Scientist: The target is N-alpha-acetyltransferase 40 from Sordariomycetes: MSPAPRKRRRAPTNPIGAANRKPDEEFMKDHLQSSTDWTSWTHPKTDKPYVLSLKSSSALAQHELQACFDLIDHTSGADYRASKDGWRPASKMKEMRSPDLRYILVKDADGDDGGKTCGFTSLMPTFEEGEAVVYCYEIHLLEELRGTGMGRLLMDHLVRVAESIPIIEKVMLTCFLANAGARAFYERLGFERDAISPVERRLRFGKVFVPDYLIMSRRVRGEGGSIKPQNGDSEKTGA

The starting minibinder is: MSEEEFEEIADFLRRHRGRFWYLGVRKLARLAARFLRDNPEGAAALMEKAREVLTEEQLDVLIDLIEEFMREEQ

Here is the predicted structure of the unmutated complex.
């Protein structure tokens, strides 16, 4: 190799920034690709084929973004509406286009125009409280994909991304306390309450703060929780 | 605490009003605790700016976290 071009030597100074600047094809190759084709999946009960794909938030077509939004509303909209801040569609849409956010979409393979979006997860390599993490922003499945292992597969992909980036220590997520099914799902996958998760606090003037969510994490470079196989379990969605 | 650091957190808080706000408030509390230890006269201005992006409850949580982090910085 010739002496490194000056542009290569001036390129990313940290692995998070380097990963976030990659085009989707390069990100997929470097952080998601395995010895087997990760993009094909067959429903274990119906034999229906599905295709997985990776897209940065800026590369989503508007109809793909809308389908993901509708999935969030479908699976977690009640929890948002019951939360202190409620459901705010315009803010959610803006969040869904956040820089550095990437989507793993699950589409049926039968459909025209790339198929129907039947599930997704979204992820961001980032820093939280001085630690490098992969943050799972969302994970949502239509009913047809629940209890099939797809939720576990999607989280395994997030763990693979985290393991592929040297400084990343854990996968993190936020889970509504009202969503006991999602919490149980994450716990089976080795997630536990993160040290920075909100707790009940006594505030000024006799007020009490009671959180409506927790922050969970799973470490990738130590003794992580074991993922215990669960045959036929429904995966609860909602990160 | 620079104006840029505050605005990055404020943008995060404006974007993430639901289940992510606590992450932003923790970051702000840590920066504020370091700033106020050396600049106690800046407390009123900081709180005034924080009110622009936080609910009353979130502000109360911020104040409690600042006090906690200032004790840790001893």
């Amino acid at each position: 190799m010739s002496p490194a071009p000056r542009k290569r030597r001036r390129a990313p100074t940290n692995p998070i920034g380097a990963a976030n600047r990659k085009p989707d094809e390069e990100f997929m190759k470097d952080h998601l690709q395995s010895s087997t084709d990760w993009t094909s999946w067959t429903h274990p009960k119906t034999d229906k084929p599905y295709v997985l794909s990776l897209k940065s938030s800026s590369a989503l077509a508007q109809h793909e973004l809308q389908a993901c939004f509708d999935l969030i509303d479908h699976t977690s909209g009640a929890d948002y509406r019951a939360s202190k801040d409620g459901w705010r569609p315009a803010s959610k849409m803006k969040e869904m286009r956040s820089p550095d956010l990437r989507y793993i979409l699950v589409k049926d393979a039968d459909g025209d125009d790339g198929g129907k979006t039947c599930g997704f997860t979204s992820l961001m390599p980032t820093f939280e409280e001085g630690e490098a993490v992969v943050y799972c922003y969302e994970i949502h499945l239509l009913e047809e994909l629940r209890g099939t292992g797809m939720g576990r597969l999607l989280m395994d992909h997030l763990v693979r991304v985290a393991e592929s980036i040297p400084i990343i220590e854990k996968v993190m997520l936020t889970c509504f306390l009202a969503n006991a099914g999602a919490r149980a799902f994450y716990e089976r996958l080795g997630f536990e309450r993160d040290a920075i998760s909100p707790v009940e606090r006594r505030l000024r003037f006799g007020k009490v703060f009671v959180p409506d969510y927790l922050i969970m994490s799973r470490r990738v470079r130590g003794e992580g929780g074991s993922i215990k196989p669960q045959n036929g379990d429904s995966e609860k969605t909602g990160a | 605490m620079s104006e840029e650091e505050f605005e990055e957190i404020a943008d995060f808080l404006r974007r993430h009003r639901g289940r992510f706000w606590y992450l932003g408030v923790r970051k702000l509390a840590r920066l504020a605790a370091r700033f106020l230890r050396d600049n106690p006269e800046g407390a009123a201005a900081l709180m005034e700016k924080a009110r622009e992006v936080l609910t009353e409850e979130q502000l109360d949580v911020l104040i409690d976290l600042i006090e906690e982090f200032m004790r840790e910085e001893q």

Colleague: Every structure and binding effect we discuss is a computational prediction, not a measurement.

Scientist: The first candidate swaps binder Y to Q at position 22 and L to M at 23, in helix 2. Is it predicted to bind more strongly or more weakly than the parent sequence?

Colleague: More weakly. M23 keeps leucine's contacts, but Q22 trades target Y213, including a backbone hydrogen bond, for F209. Losing the ring against Y213 may be the cost.

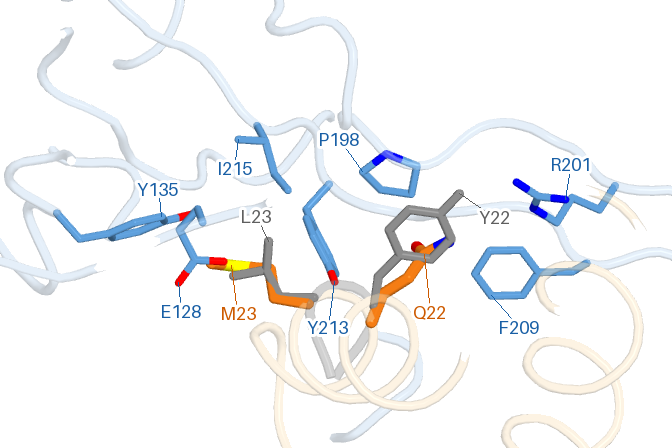
Binder Y22Q and L23M near target Y135, P198 and Y213, with old side chains gray, new ones orange and target residues blue. Dashes in these pictures mark polar contacts in a single prediction; the discussion ignores those that don't recur across predictions.

Scientist: Take R to M at 17, F to Y at 20, R to F at 26 and D to I at 60. Is modelled binding poorer than the parent's?

Colleague: Yes, far poorer. Y20 adds a hydrogen bond to the backbone of target Y137, but M17 leaves target D85. F26 and I60, being uncharged, give up salt bridges to target E129, R204 and K207, which probably outweighs the gain.

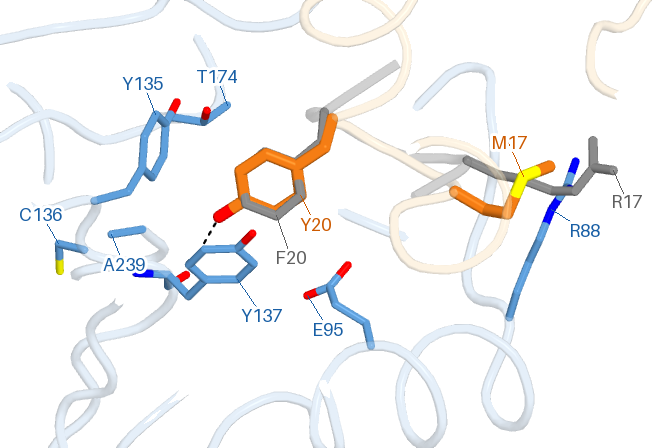
F20Y and R17M with target R88, E95 and Y137.

Scientist: Do R to D at 19, Y to V at 22 and L to F at 65 improve predicted affinity?

Colleague: No, it falls sharply. In the loop before helix 2, binder R19 bridged to target E138 and lay against T174, F176 and Y213. The short D19 pairs with target K92 instead, and faces like charges at E95 and E138. V22 loses its backbone hydrogen bond, while F65 still meets target R201.

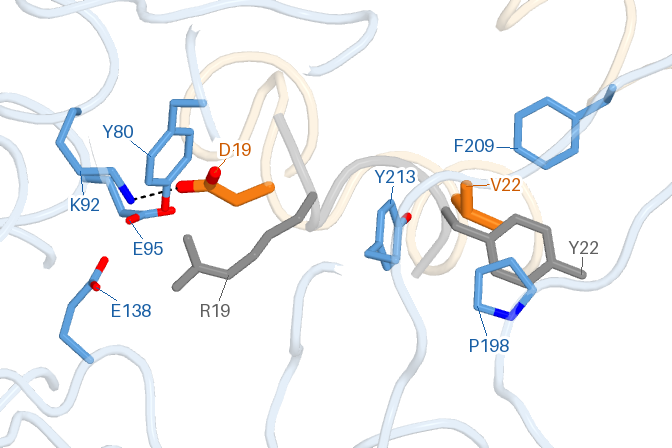
R19D and Y22V with target K92, E138 and Y213.

Scientist: With R to L at 19 and R to E at 26, is the prediction stronger or weaker?

Colleague: Much weaker. L19 retains the contacts with target T174, F176 and Y213, but cannot pair with E138. E26 turns a salt bridge with target E129 into likely repulsion.

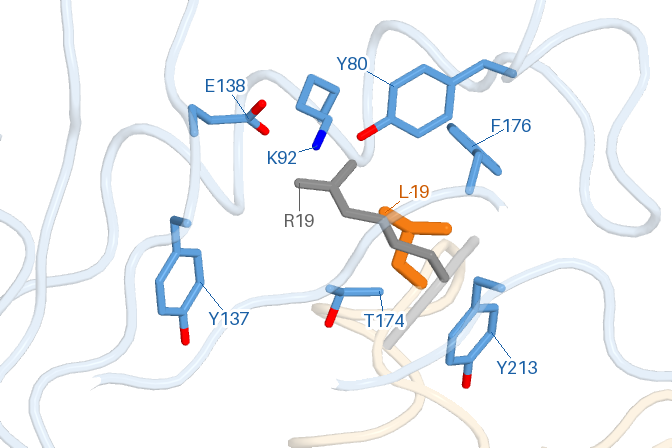
R19L with target E138, F176 and Y213.

Scientist: Consider K to R at 27, E to R at 48, V to L at 53 and L to Y at 59. Is this predicted to bind less well?

Colleague: No, better, and it becomes the parent sequence. R27 keeps lysine's salt bridge with target E128. R48 and L53, in helix 3, make no lasting target contact, and Y59 only grazes target R204. The contacts don't explain the gain.

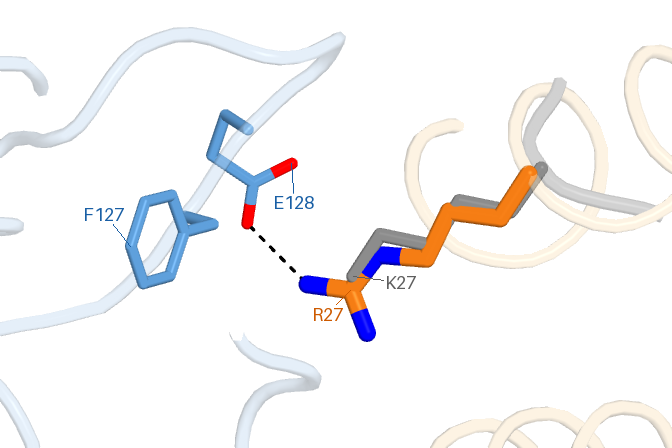
K27R beside target F127 and E128.

Scientist: Do F to L at 12, G to K at 18, W to Y at 21 and L to R at 23 raise computed affinity?

Colleague: No, it drops steeply. Positions 12 and 18 hardly engage the target. Y21 loses tryptophan's contacts with target D85 and F209, and binder H16 lets go of target E95. R23 gains a salt bridge to target E128, though a charge may sit poorly against Y135 and I215.

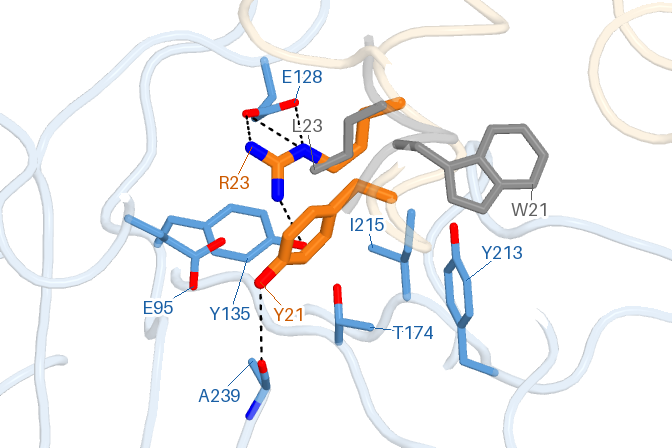
L23R and W21Y with target E128, Y135 and I215.

Scientist: Is a stronger or weaker binder expected from E to L at 5 and R to E at 17?

Colleague: A weaker one. Position 5 stays off the interface. Loop residue 17 only skims the target either way, but its new negative charge lies near target E95, which binder H16 again releases. The charge reversal may unsettle this loop.

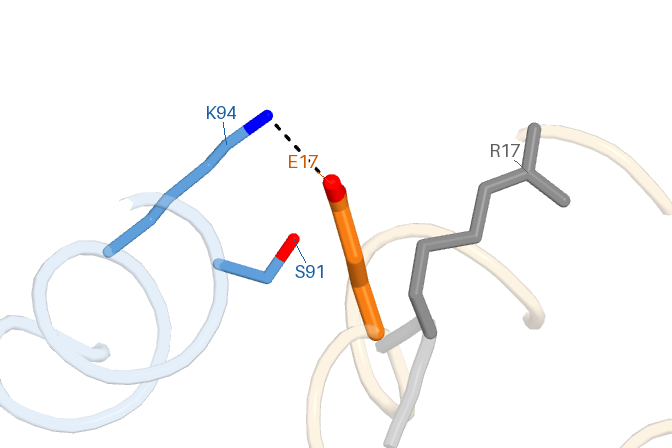
R17E near target S91 and K94, with the old binder overlaid on the new pose.

Scientist: What about W to L at 21, L to Y at 23, E to D at 56 and D to Y at 64? Does predicted binding suffer?

Colleague: Yes, severely. The binder can't be placed reliably, so the new contacts are unknown. Previously, L23 nestled against target Y135 and I215, while E56 and D64 paired with target K207 and R201. Crowding at 23 or lost charge pairing could contribute.

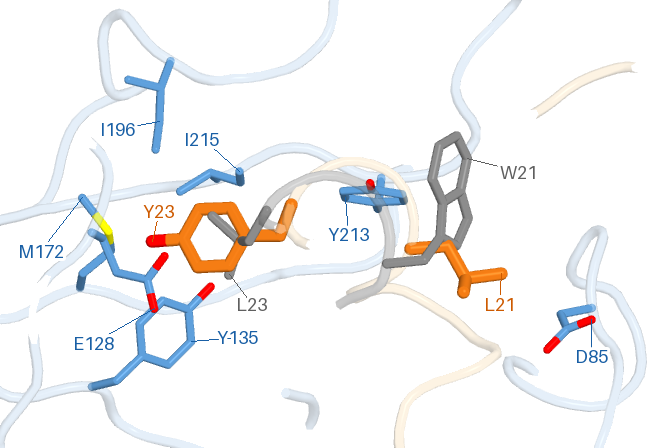
L23Y and W21L with target D85, Y135 and I215.

Scientist: Do I to E at 9, H to Y at 16, Y to D at 22 and D to I at 64 give better modelled affinity?

Colleague: No, far poorer. E9 is away from the target, Y16 trades a hydrogen bond with target E95 for one with S98, and D22 keeps tyrosine's partners. I64 loses the salt bridge to target R201, and binder V61 and L65 also shed contacts, suggesting that helix 4 loosens.

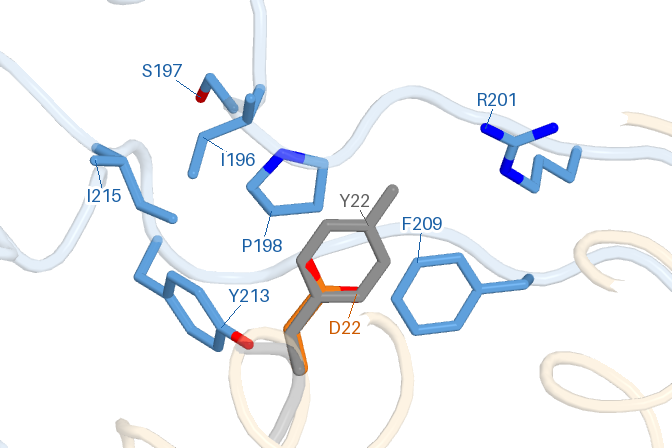
Y22D with target P198 and Y213.

Scientist: Take H to F at 16, R to P at 17 and F to L at 35. Stronger or weaker in the prediction?

Colleague: Stronger, so this is the new parent sequence. F16 gives up histidine's hydrogen bond to target E95, but rests against E95, Y137 and now S98. P17 makes only glancing contact and may stiffen the loop, while L35 is off the interface. No swap can be credited alone.

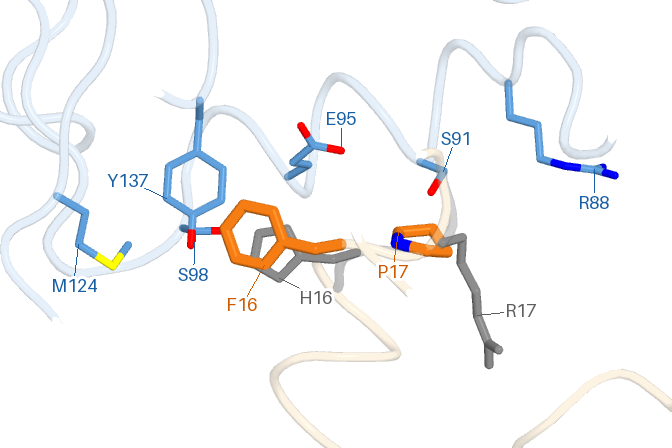
H16F and R17P with target E95, S98 and Y137.

Scientist: With F to Y at 20 and R to K at 51, is it predicted to bind less well?

Colleague: No, about as well, and the parent stays. The Y20 hydroxyl reaches the backbone of target Y137, and K51 no longer sits near the like charge of target R204. Both look helpful, so the contacts don't explain the tie.

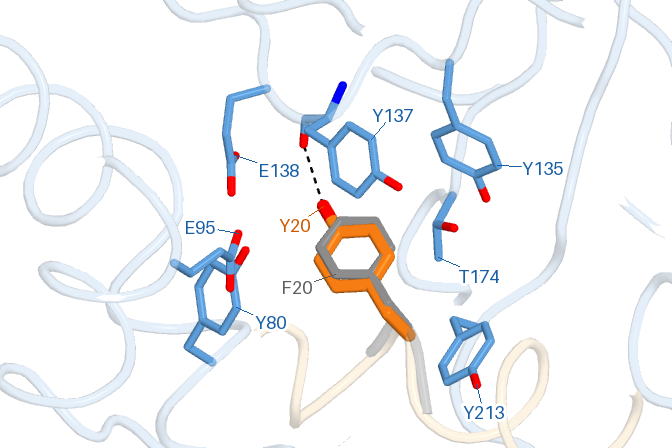
F20Y with target Y135, Y137 and T174.

Scientist: Do R to K at 15 and F to H at 16 increase expected affinity?

Colleague: No, they lower it. K15, in helix 1, loses arginine's contact with target P99. H16 regains the hydrogen bond to target E95 but leaves S98, and binder R19 and F20 lose some packing. Phenylalanine may seat this loop better than histidine.

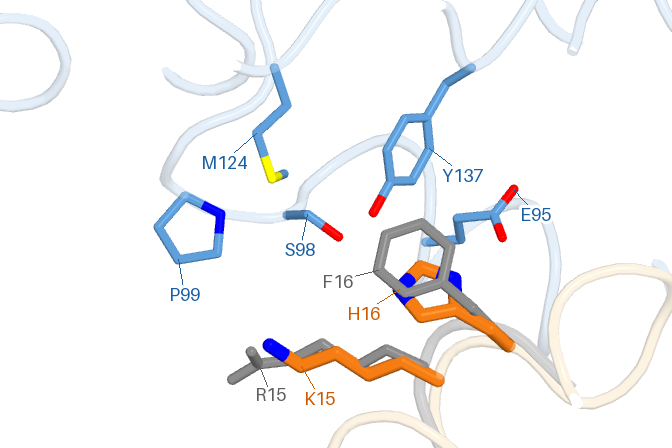
F16H and R15K with target E95, S98 and P99.

Scientist: How do R to N at 19, F to H at 20 and R to E at 30 come out, stronger or weaker?

Colleague: Far weaker, by prediction. N19 keeps the packing but not the salt bridge to target E138. H20 hydrogen-bonds to target T174, while E30 abandons target E129. Removing positive charges that face acids is a plausible cause.

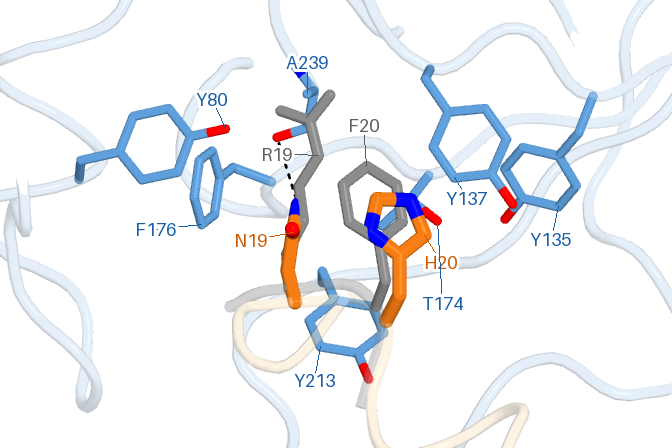
R19N and F20H with target Y135, Y137 and T174.

Scientist: Do G to P at 18 and D to Y at 60 weaken computed binding?

Colleague: Yes, greatly. Y60 lies against target L203, F205 and K207, but forfeits aspartate's salt bridges to R204 and K207. As with isoleucine, nonpolar contact seems a poor substitute. P18 sits closer against target D85, though it may strain the loop.

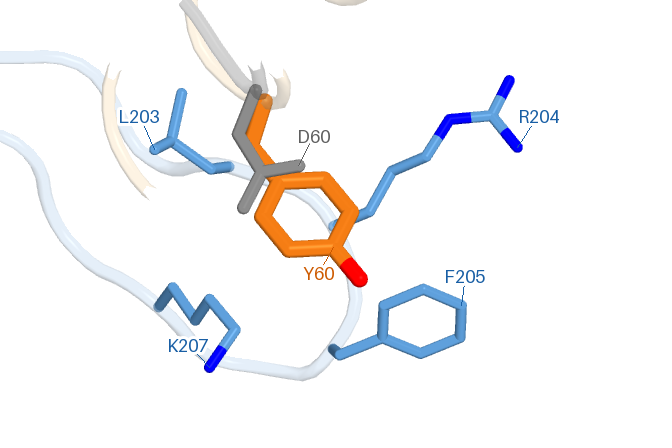
D60Y with target L203, R204, F205 and K207.

Scientist: Is predicted affinity better with R to Q at 15, R to Y at 19 and W to R at 21?

Colleague: No, poorer. Q15 trades target P99 for hydrogen bonds to S98 and the K94 backbone, and R21 leaves target F209. Y19 fits among target Y80, F176 and Y213, but a ring probably can't make up for the lost E138 salt bridge.

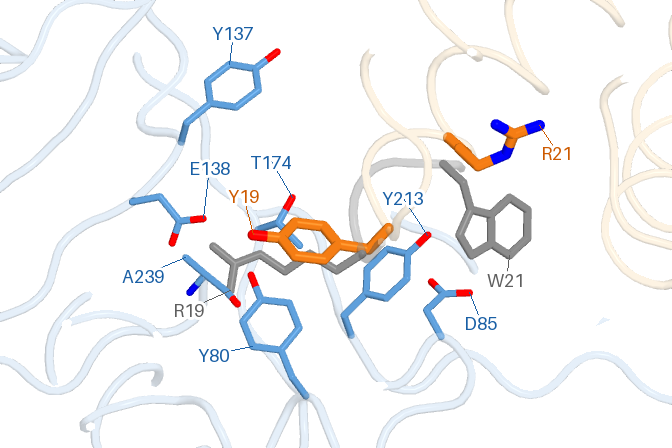
R19Y and W21R with target Y80, E138 and Y213.

Scientist: Pair F to Y at 20 with W to A at 21. Is the modelled binder stronger or weaker?

Colleague: Stronger, and it takes over as the parent sequence. Y20 hydrogen-bonds to the backbone of target Y137 and adds contact with E95. A21 leaves target F209, which binder Y22 picks up, while binder R19 loses hydrogen bonds to the Y137 and Y213 backbones. Y20 only tied when paired with K51, so removing the bulky tryptophan may help, but neither swap appears alone.

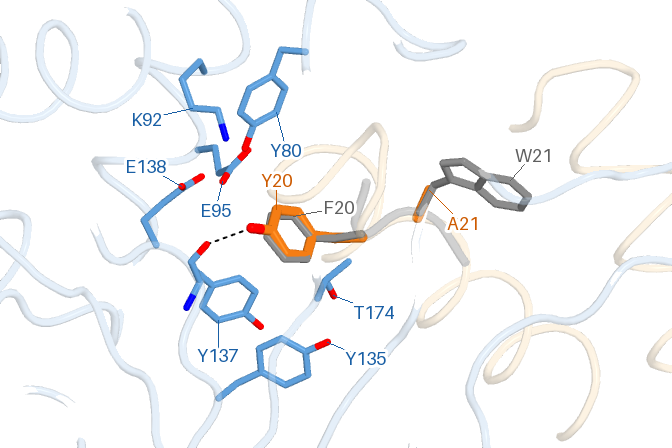
F20Y and W21A with target E95, Y135 and Y137.

Scientist: With F to Q at 16, R to K at 19 and L to W at 65, is predicted binding worse?

Colleague: Yes, much worse. Q16 loses target S98, M124 and Y137, and W65 only brushes target R201. K19 stays positive yet misses target E138 and Y80, suggesting that arginine's reach and forked tip matter as well as its charge.

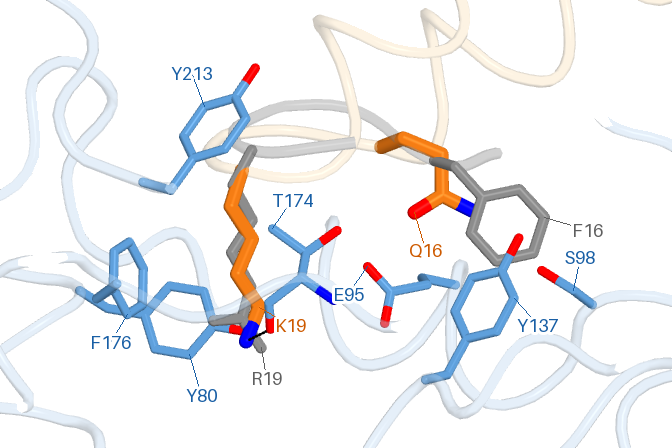
R19K and F16Q with target Y80, Y137 and T174.

Scientist: Which design is best overall?

Colleague: The candidate that introduced Y20 and A21 together. It has a confidently modelled interface and is predicted to bind far better than the start: MSEEEFEEIADFLRRFPGRYAYLGVRRLARLAARLLRDNPEGAAALMRKARELLTEEQYDVLIDLIEEFMREEQ

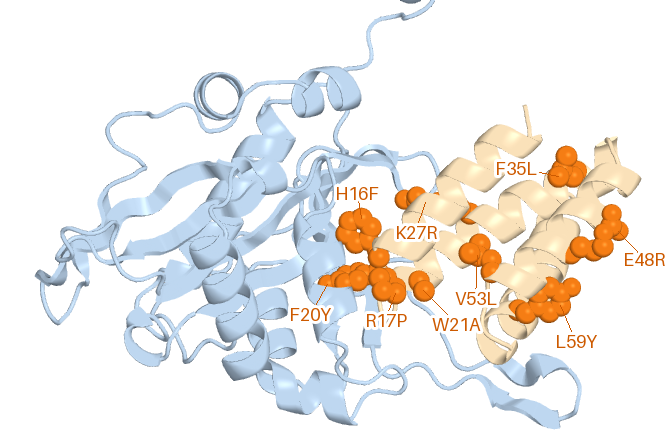
The final complex, with the target pale blue, the binder pale orange and side chains that differ from the start as orange spheres.

Scientist: What does this target want from a binder?

Colleague: The predictions favor arginine at binder position 19, paired with target E138 and lying against T174, F176 and Y213. Around it, they favor aromatic rings: F16 and Y20 against target Y137, and Y22 against P198, F209 and Y213. Leucine suits 23, beside target Y135 and I215, while 21 can be small and 17 accepts proline.

They also favor matched charges. Binder R26, R27 and R30 face target E128 and E129. On helix 4, binder E56, E57, D60, D64 and E68 meet target K84, R201, R204 and K207, with V61 against L203 and F209.

Since the swaps always come in groups, each preference is an inference. Still, the predictions argue against replacing R19, putting acids at 26 or 30, or trading the acids at 60 and 64 for hydrophobic side chains.